The target is a CHRD domain-containing protein.

Target sequence: MRIQSLAPTLSALAVSTAFLFASPAMAETVKMKATLDGGQQNPAVTTRGKGTATLTFDTTSKKLSWNVKYSGLSGAATAAHIHGPAAMGENAGVAIPFKGKLKSPIKGSAVLTDAQAADLMAGKDYINVHTAANKDGEIRGQIEKAAAAM

Starting nanobody, numbered sequentially along its chain: QLQLVESGGGLVQAGGSLRLSCTASGRIYDAGWFRQGPGKEREFVASINVYIETTYYADSVKGRFTISRDNAKNTLYLQMNSLKSEDTAVYYCAKPRANSSSERYLSPDDYDVWGKGTRVTVSS

In silico complex, binder last:
Amino acid sequence: MRIQSLAPTLSALAVSTAFLFASPAMAETVKMKATLDGGQQNPAVTTRGKGTATLTFDTTSKKLSWNVKYSGLSGAATAAHIHGPAAMGENAGVAIPFKGKLKSPIKGSAVLTDAQAADLMAGKDYINVHTAANKDGEIRGQIEKAAAAM
Amino acid sequence: QLQLVESGGGLVQAGGSLRLSCTASGRIYDAGWFRQGPGKEREFVASINVYIETTYYADSVKGRFTISRDNAKNTLYLQMNSLKSEDTAVYYCAKPRANSSSERYLSPDDYDVWGKGTRVTVSS
């Protein structure tokens, strides 16, 4: 008399730990630059004024920071802004005003809306520095990605 | 070229309300409303700056008039409540001139595209 007992031992429920991949927080800092002169105005402005800008843009927080250095303006800067949307050679209204001190260097930051960020990332913004002699702007520079210039 | 067409003007009794519309032939961002009364210069009524997310009003209309826009319809509005006889004018919508040094757009010189105007008459 043979009695076989089958003991089913299923001890391998492989619980795959699914790595729940939260999309990486893409905290990317985009470096940008502008070269400012009178020739980029439309119509062009004859001036000894010139400038350079460095900018950083955080794609997650939408924070833009800027440092604008200039010299040789016809008089004191009366206003400075980022203007857009506009391609090079096109004119646009104020997109982001620079608040505070207008003496070089002009430093500041703002948190952009999605629309402002899209225009900036598409290269559709420019820096404009206004003076009493040039109310529509004396020196201007299109904002471009620094990595795209490499 | 962008074109602006106002509508919604008419005759209204004092204390009444009207809503003006301004339909644009293309996308509109920053915009303003002006008015010109008989024998007067064109004067500022209201403006909107989209990127700054701010509206501005002449002191004479604060609390009574509201500027707004519907981007999907390329339409600017002026809601006018508690109308007075001094509000009688031709009302113009306008788009700010590019490169303006003003983000508030308070002067007619800040604007380069104008609608044809719509007449508002407020009777006593």

Every structure and outcome here is computed, and none has been confirmed by experiment.

## Mutant 1: positions 30 and 99

With tryptophan in place of Asp30 and glutamine in place of Asn99, the nanobody's predicted binding trails that of the parent sequence, here the starting design. Binder Asp30 only grazes target Val94, whereas Asn99 hydrogen-bonds to target Asn91, Tyr126 and Asn128. The mutant cannot be placed reliably on the target. Glutamine's extra methylene may push the amide past its partners, though the bulky tryptophan could also be responsible.

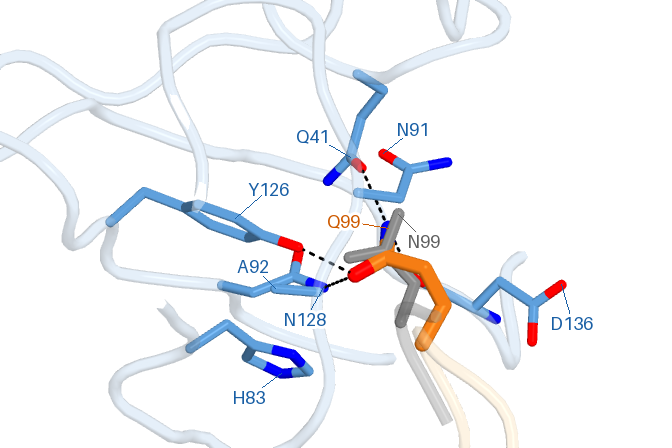
Glutamine (orange) in place of binder Asn99 (gray), with target residues including Asn91, Tyr126 and Asn128 in blue. Each close-up shows one of several predicted models, with close polar atoms joined by dashes; the text counts only contacts that most of the models share.

## Mutant 2: positions 52 and 100

The binder bearing tryptophan in place of Ile52 and histidine in place of Ser100 is predicted to underperform the parent sequence. Binder Ile52 rests against target Pro97, and Ser100 lightly meets target His81, His83, Val94 and His130. No dependable complex emerges with the swaps, perhaps because one or both rings need more room than these sites offer.

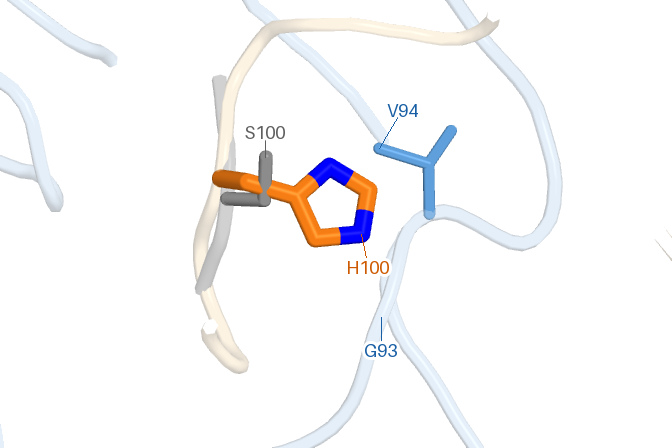
Histidine in place of binder Ser100, with target Gly93 and Val94.

## Mutant 3: positions 52, 100 and 103

Introduced together, methionine in place of Ile52, glycine in place of Ser100 and tyrosine in place of Glu103 are a predicted improvement for binding. Binder Met52 keeps the contact with target Pro97, Gly100 makes only light contacts, and Tyr103 lies against target Val94 and Pro97 as glutamate does. An aromatic ring plausibly suits that nonpolar patch better than a carboxylate, but no swap can be credited alone. Elsewhere, binder Tyr51 gains contact with target Gly84, and binder Asn99 loses its hydrogen bond to target Asn91. All three swaps enter the parent sequence.

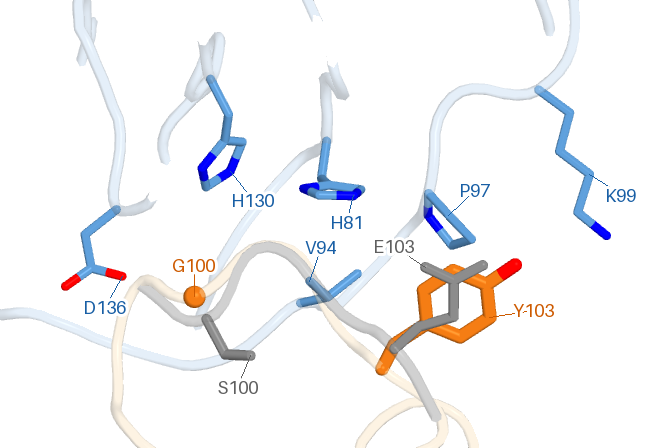
Tyrosine in place of binder Glu103 and glycine in place of Ser100, with target Val94, Pro97 and His130.

## Mutant 4: positions 98 and 99

Modelled binding by the mutant with tyrosine in place of Ala98 and histidine in place of Asn99 falls far behind that of the parent sequence. Binder Ala98 nestles against target Asn91 and Ala92. In this parent, binder Asn99 hydrogen-bonds to target Gln41, Tyr126 and Asn128 and to the backbones of Ala92 and Asp136. The mutant's placement is uncertain; rings may be too large for this closely fitted stretch.

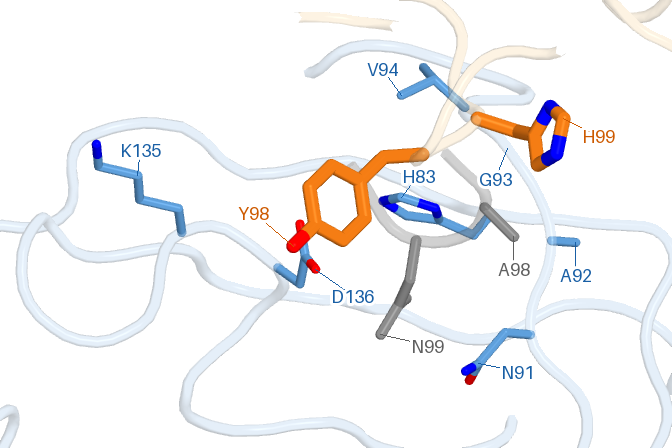
Histidine in place of binder Asn99 and tyrosine in place of Ala98, overlaid on the parent's pose near target Asn91, Ala92 and Asp136.

## Mutant 5: positions 97 and 103

The binder carrying tyrosine in place of Arg97 and tryptophan in place of Tyr103 underperforms the parent sequence in the prediction. Binder Arg97 forms a salt bridge with target Asp136, which neutral tyrosine cannot reproduce. Tryptophan may also fit less neatly than Tyr103 over target Val94 and Pro97. With no trustworthy arrangement for the mutant, both explanations remain open.

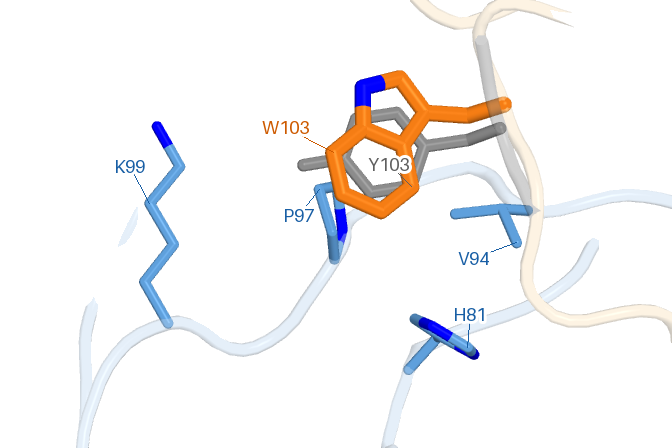
Tryptophan in place of binder Tyr103, with target His81, Val94, Pro97 and Lys99.

## Mutant 6: position 49

On its own, phenylalanine in place of Asn49 is a setback for computed binding. Binder Asn49 brushes target Val94, while phenylalanine finds no lasting contact with the target. Binder Asn99 regains its hydrogen bond to target Asn91. The added hydrophobic surface seems to go unused, but the contacts do not explain the decline.

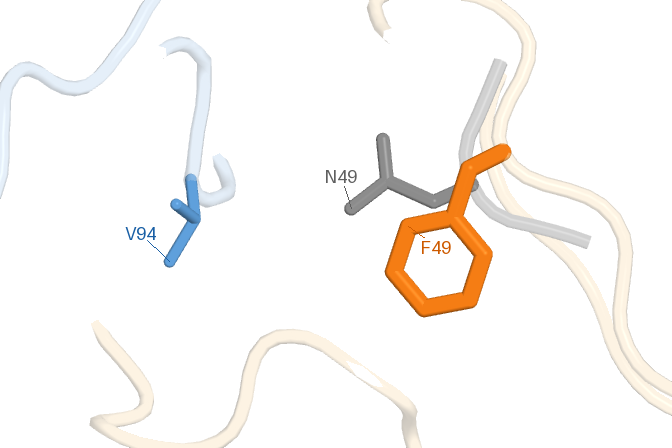
Phenylalanine in place of binder Asn49, with target Val94.

## Mutant 7: position 101

With leucine in place of Ser101, expected binding falls short of that of the parent sequence. Binder Ser101 sits against target His130, and its backbone hydrogen-bonds to target His81. The leucine mutant has no well-defined position on the target. Since this is the only swap, the site probably prefers a small or polar side chain to a branched hydrocarbon.

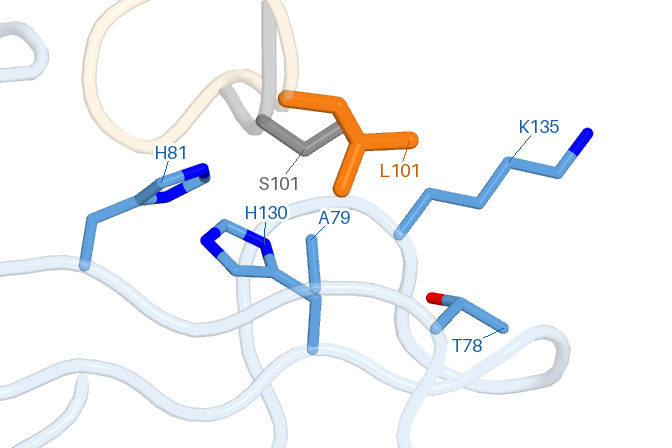
Leucine in place of binder Ser101, with target Ala79, His81 and His130.

## Mutant 8: positions 51 and 99

The binder bearing leucine in place of Tyr51 and lysine in place of Asn99 is predicted to underperform the parent sequence by a wide margin. Binder Tyr51 contacts target Gly84, Pro85, Ala95 and Gln116 and hydrogen-bonds to target Asp119. The new contacts are unresolved, but leucine lacks tyrosine's hydroxyl, and lysine's side chain cannot both donate and accept hydrogen bonds as asparagine's does. Either loss could matter.

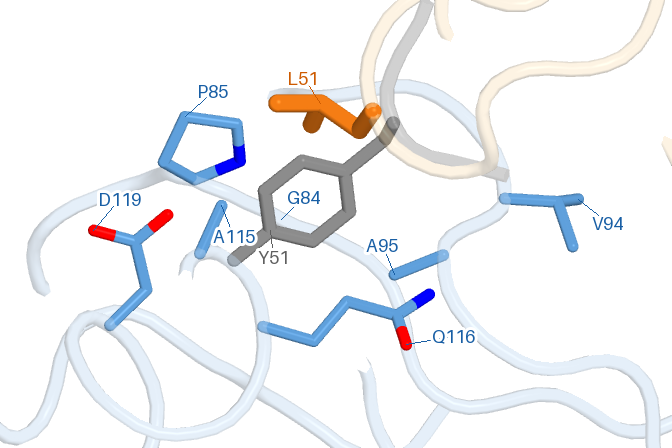
Leucine in place of binder Tyr51, overlaid on the parent's pose near target Pro85, Ala95 and Asp119.

## Mutant 9: positions 49, 99 and 103

In combination, methionine in place of Asn49, tyrosine in place of Asn99 and serine in place of Tyr103 are a large setback for predicted binding. No reliable docking results. Binder Asn49 has little contact to lose, but tyrosine may crowd the polar site that holds Asn99, and serine offers much less surface than Tyr103 to target Val94 and Pro97.

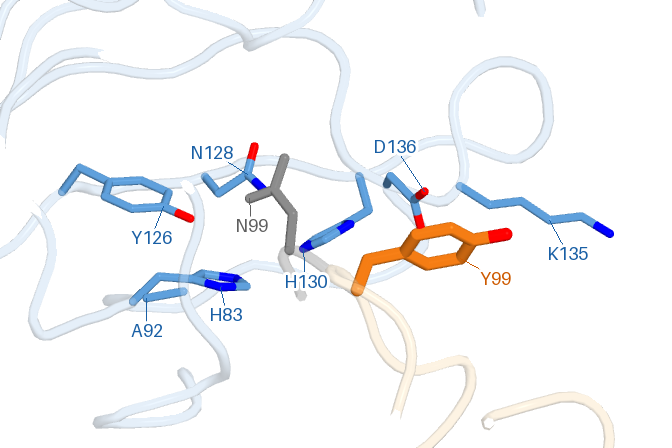
Tyrosine in place of binder Asn99, overlaid on the parent's pose near target Tyr126, Asn128 and Asp136.

## Mutant 10: positions 49, 51 and 52

With phenylalanine in place of Asn49, arginine in place of Tyr51 and isoleucine in place of Met52, computed binding lags far behind that of the parent sequence. In the parent, binder Tyr51 hydrogen-bonds to target Asp119 and binder Met52 leans on target Pro97; the mutant's contacts cannot be assigned. Phenylalanine is already unfavorable alone in mutant 6, so this result says little about either other swap individually.

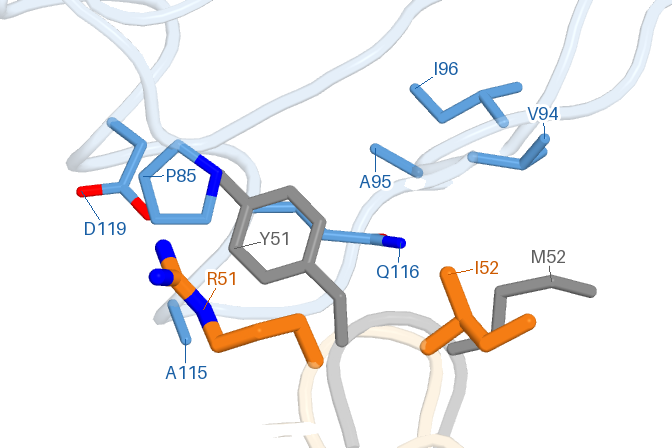
Arginine in place of binder Tyr51 and isoleucine in place of Met52, overlaid on the parent's pose near target Pro85, Ala95 and Asp119.

## Mutant 11: positions 99, 102 and 103

The binder with serine in place of Asn99, leucine in place of Ser102 and threonine in place of Tyr103 is expected to perform far worse than the parent sequence. Its orientation on the target is unclear. Serine may be too short to reach the partners of binder Asn99, and threonine too small to cover target Val94 and Pro97. Binder Ser102 only skims target Val94, leaving leucine's part hard to judge.

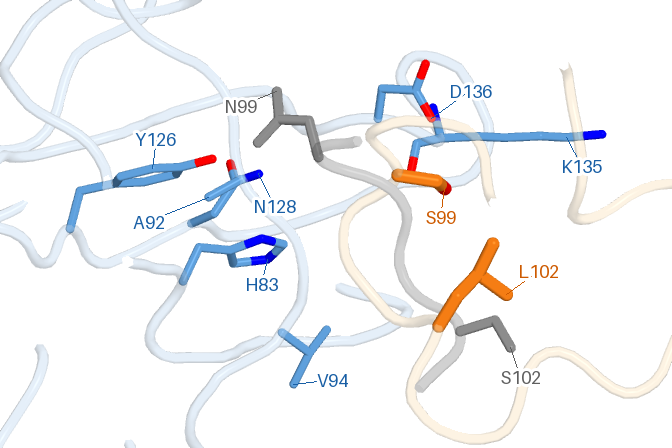
Serine in place of binder Asn99 and leucine in place of Ser102, overlaid on the parent's pose near target Val94, Tyr126 and Asn128.

## Mutant 12: position 53

Introduced into this binder, proline in place of Glu53 is an improvement for modelled binding. Glutamate only just reaches target Thr113, and proline makes no persistent target contact, so the benefit looks indirect. Binder Asn49 gains a hydrogen bond to the backbone of target Val94, while binder Asn99 loses its packing against target Asp136. Proline restricts backbone rotation and may hold the loop in a useful shape, although removing a negative charge could also help. The swap joins the parent sequence.

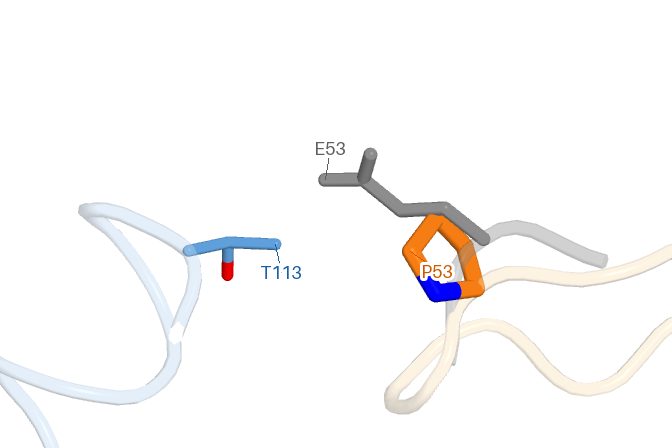
Proline in place of binder Glu53, with target Thr113.

## Mutant 13: positions 49 and 99

Predicted binding with phenylalanine in place of Asn49 and lysine in place of Asn99 drops far below that of the parent sequence. Both binder asparagines now make hydrogen bonds, Asn49 to the target's Val94 backbone and Asn99 to partners including target Gln41, Tyr126 and Asn128. The mutant yields no credible complex, plausibly because phenylalanine lacks a polar group and lysine is a poor substitute for a compact amide.

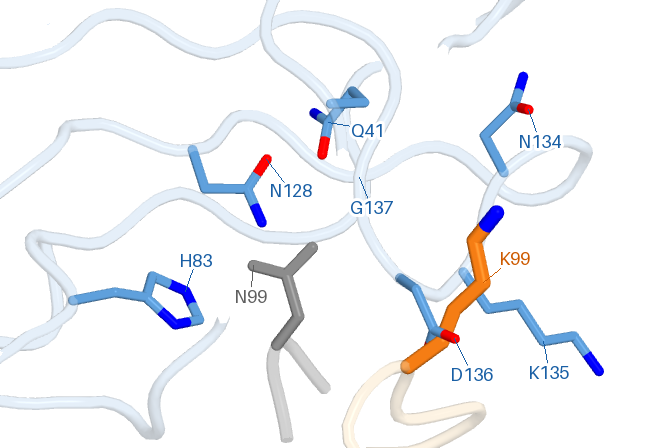
Lysine in place of binder Asn99, overlaid on the parent's pose near target Gln41, Asn128 and Asp136.

## Mutant 14: positions 52, 53 and 100

The binder bearing leucine in place of Met52, glutamate in place of Pro53 and leucine in place of Gly100 greatly underperforms the parent sequence in the prediction. Binder Leu52 retains contact with target Pro97 but lacks methionine's contact with Ala95 and backbone hydrogen bond to Gln116. Binder Leu100 makes only glancing contacts despite its bulk.

Binder Asn49 loses its bond to target Val94. Binder Asn99 gives up hydrogen bonds to target Gln41 and the Asp136 backbone, gaining one to Asn91 and packing against Asp136. Undoing the favorable proline probably contributes, and either leucine may add to the cost.

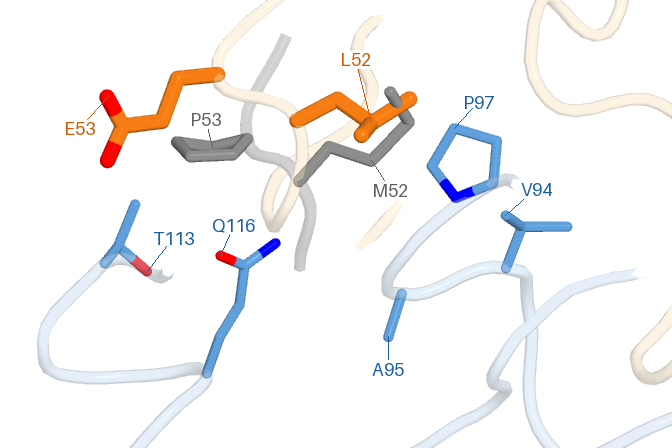
Leucine in place of binder Met52 and glutamate in place of Pro53, with target Ala95, Pro97, Thr113 and Gln116.

## Mutant 15: position 49

As a single swap, methionine in place of Asn49 is a predicted setback for binding. The hydrogen bond to the backbone of target Val94 gives way to a faint touch, and a new contact between binder Tyr51 and target Ala115 does not make up for it. Together with mutant 6, this suggests that position 49 prefers a small polar side chain to a larger hydrophobic one.

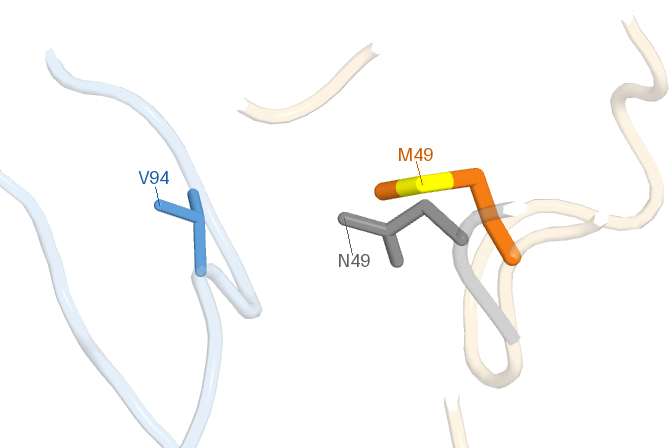
Methionine in place of binder Asn49, with target Val94.

## Mutant 16: positions 30 and 51

With glutamine in place of Asp30 and arginine in place of Tyr51, computed binding surpasses that of the parent sequence. Binder Arg51 keeps tyrosine's contacts with target Pro85 and Ala95 and its backbone hydrogen bond to Gln116, drops Gly84, and forms a salt bridge with target Asp119. Binder Gln30 merely grazes target Gly93 and Val94, and binder Ser101 loses its backbone bond to target His81.

The salt bridge is a plausible source of the gain, but neither swap is isolated. Arginine also appears in the much poorer mutant 10, alongside Phe49, Ile52 and Glu53, so its surroundings seem to matter. Both swaps are carried forward.

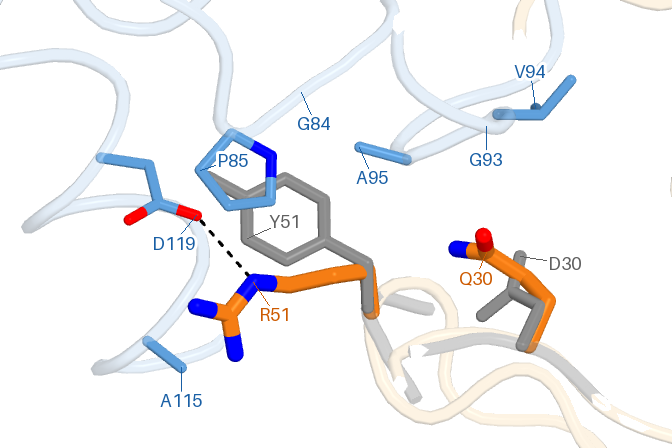
Arginine in place of binder Tyr51 and glutamine in place of Asp30, with target Pro85, Gly93, Val94 and Asp119.

## Mutant 17: positions 98, 99 and 103

The binder carrying phenylalanine in place of Ala98, serine in place of Asn99 and aspartate in place of Tyr103 is predicted to fare far worse than the parent sequence. It settles into no convincing position. Phenylalanine may crowd target Asn91 and Ala92, serine may leave hydrogen bonds unmade, and aspartate would bring a charge to the target's nonpolar Val94 and Pro97. Their separate shares are unknown.

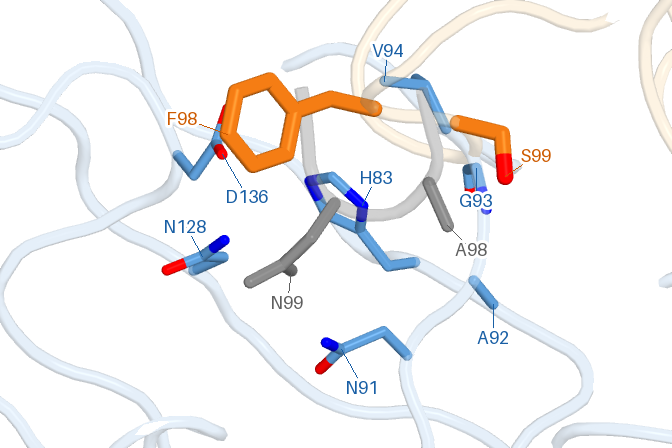
Serine in place of binder Asn99 and phenylalanine in place of Ala98, overlaid on the parent's pose near target Asn91, Ala92 and Asn128.

## What the predictions favor

The best design is mutant 16, which differs from the start by Gln30, Arg51, Met52, Pro53, Gly100 and Tyr103. It is predicted to bind far better than the starting nanobody, through a confidently modelled interface.

Final sequence: QLQLVESGGGLVQAGGSLRLSCTASGRIYQAGWFRQGPGKEREFVASINVRMPTTYYADSVKGRFTISRDNAKNTLYLQMNSLKSEDTAVYYCAKPRANGSSYRYLSPDDYDVWGKGTRVTVSS

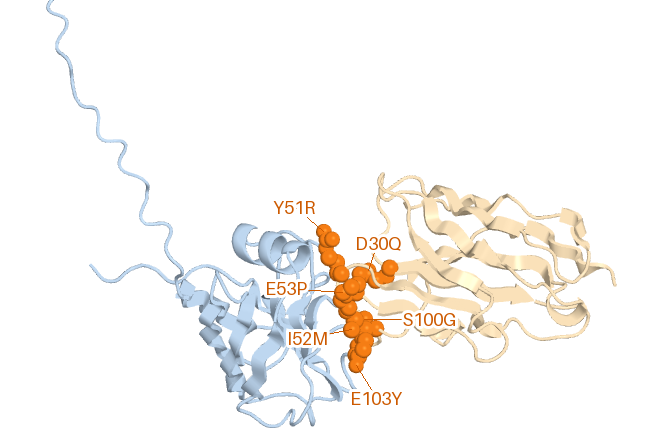
The final complex, with the target pale blue, the binder pale orange and side chains that differ from the start as orange spheres.

The predictions favor a compact, polar center in the binder's 97–103 loop. Asn99 hydrogen-bonds to target Gln41, Tyr126 and Asn128 and the backbones of Ala92 and Asp136. Every mutant replacing it does worse, although each carries other swaps too. Around it, the favored binder residues are small: Ala98 against target Asn91 and Ala92, Gly100, and Ser101 against target His130. At the ends, positively charged Arg97 pairs with target Asp136, and aromatic Tyr103 covers target Val94 and Pro97.

In the binder's 49–53 stretch, the predictions favor a short amide at 49 for the target's Val94 backbone, arginine at 51 for target Asp119, flexible nonpolar methionine at 52 over target Val94, Ala95 and Pro97, and proline at 53, possibly for loop shape. Binder Tyr29 also rests on target Pro85 but is never varied.

Single swaps argue most directly against larger hydrophobic side chains at binder positions 49 and 101. Combined swaps argue, less decisively, against replacing Asn99 or Arg97, adding bulk at 98 or 100, and putting a small or acidic residue at 103.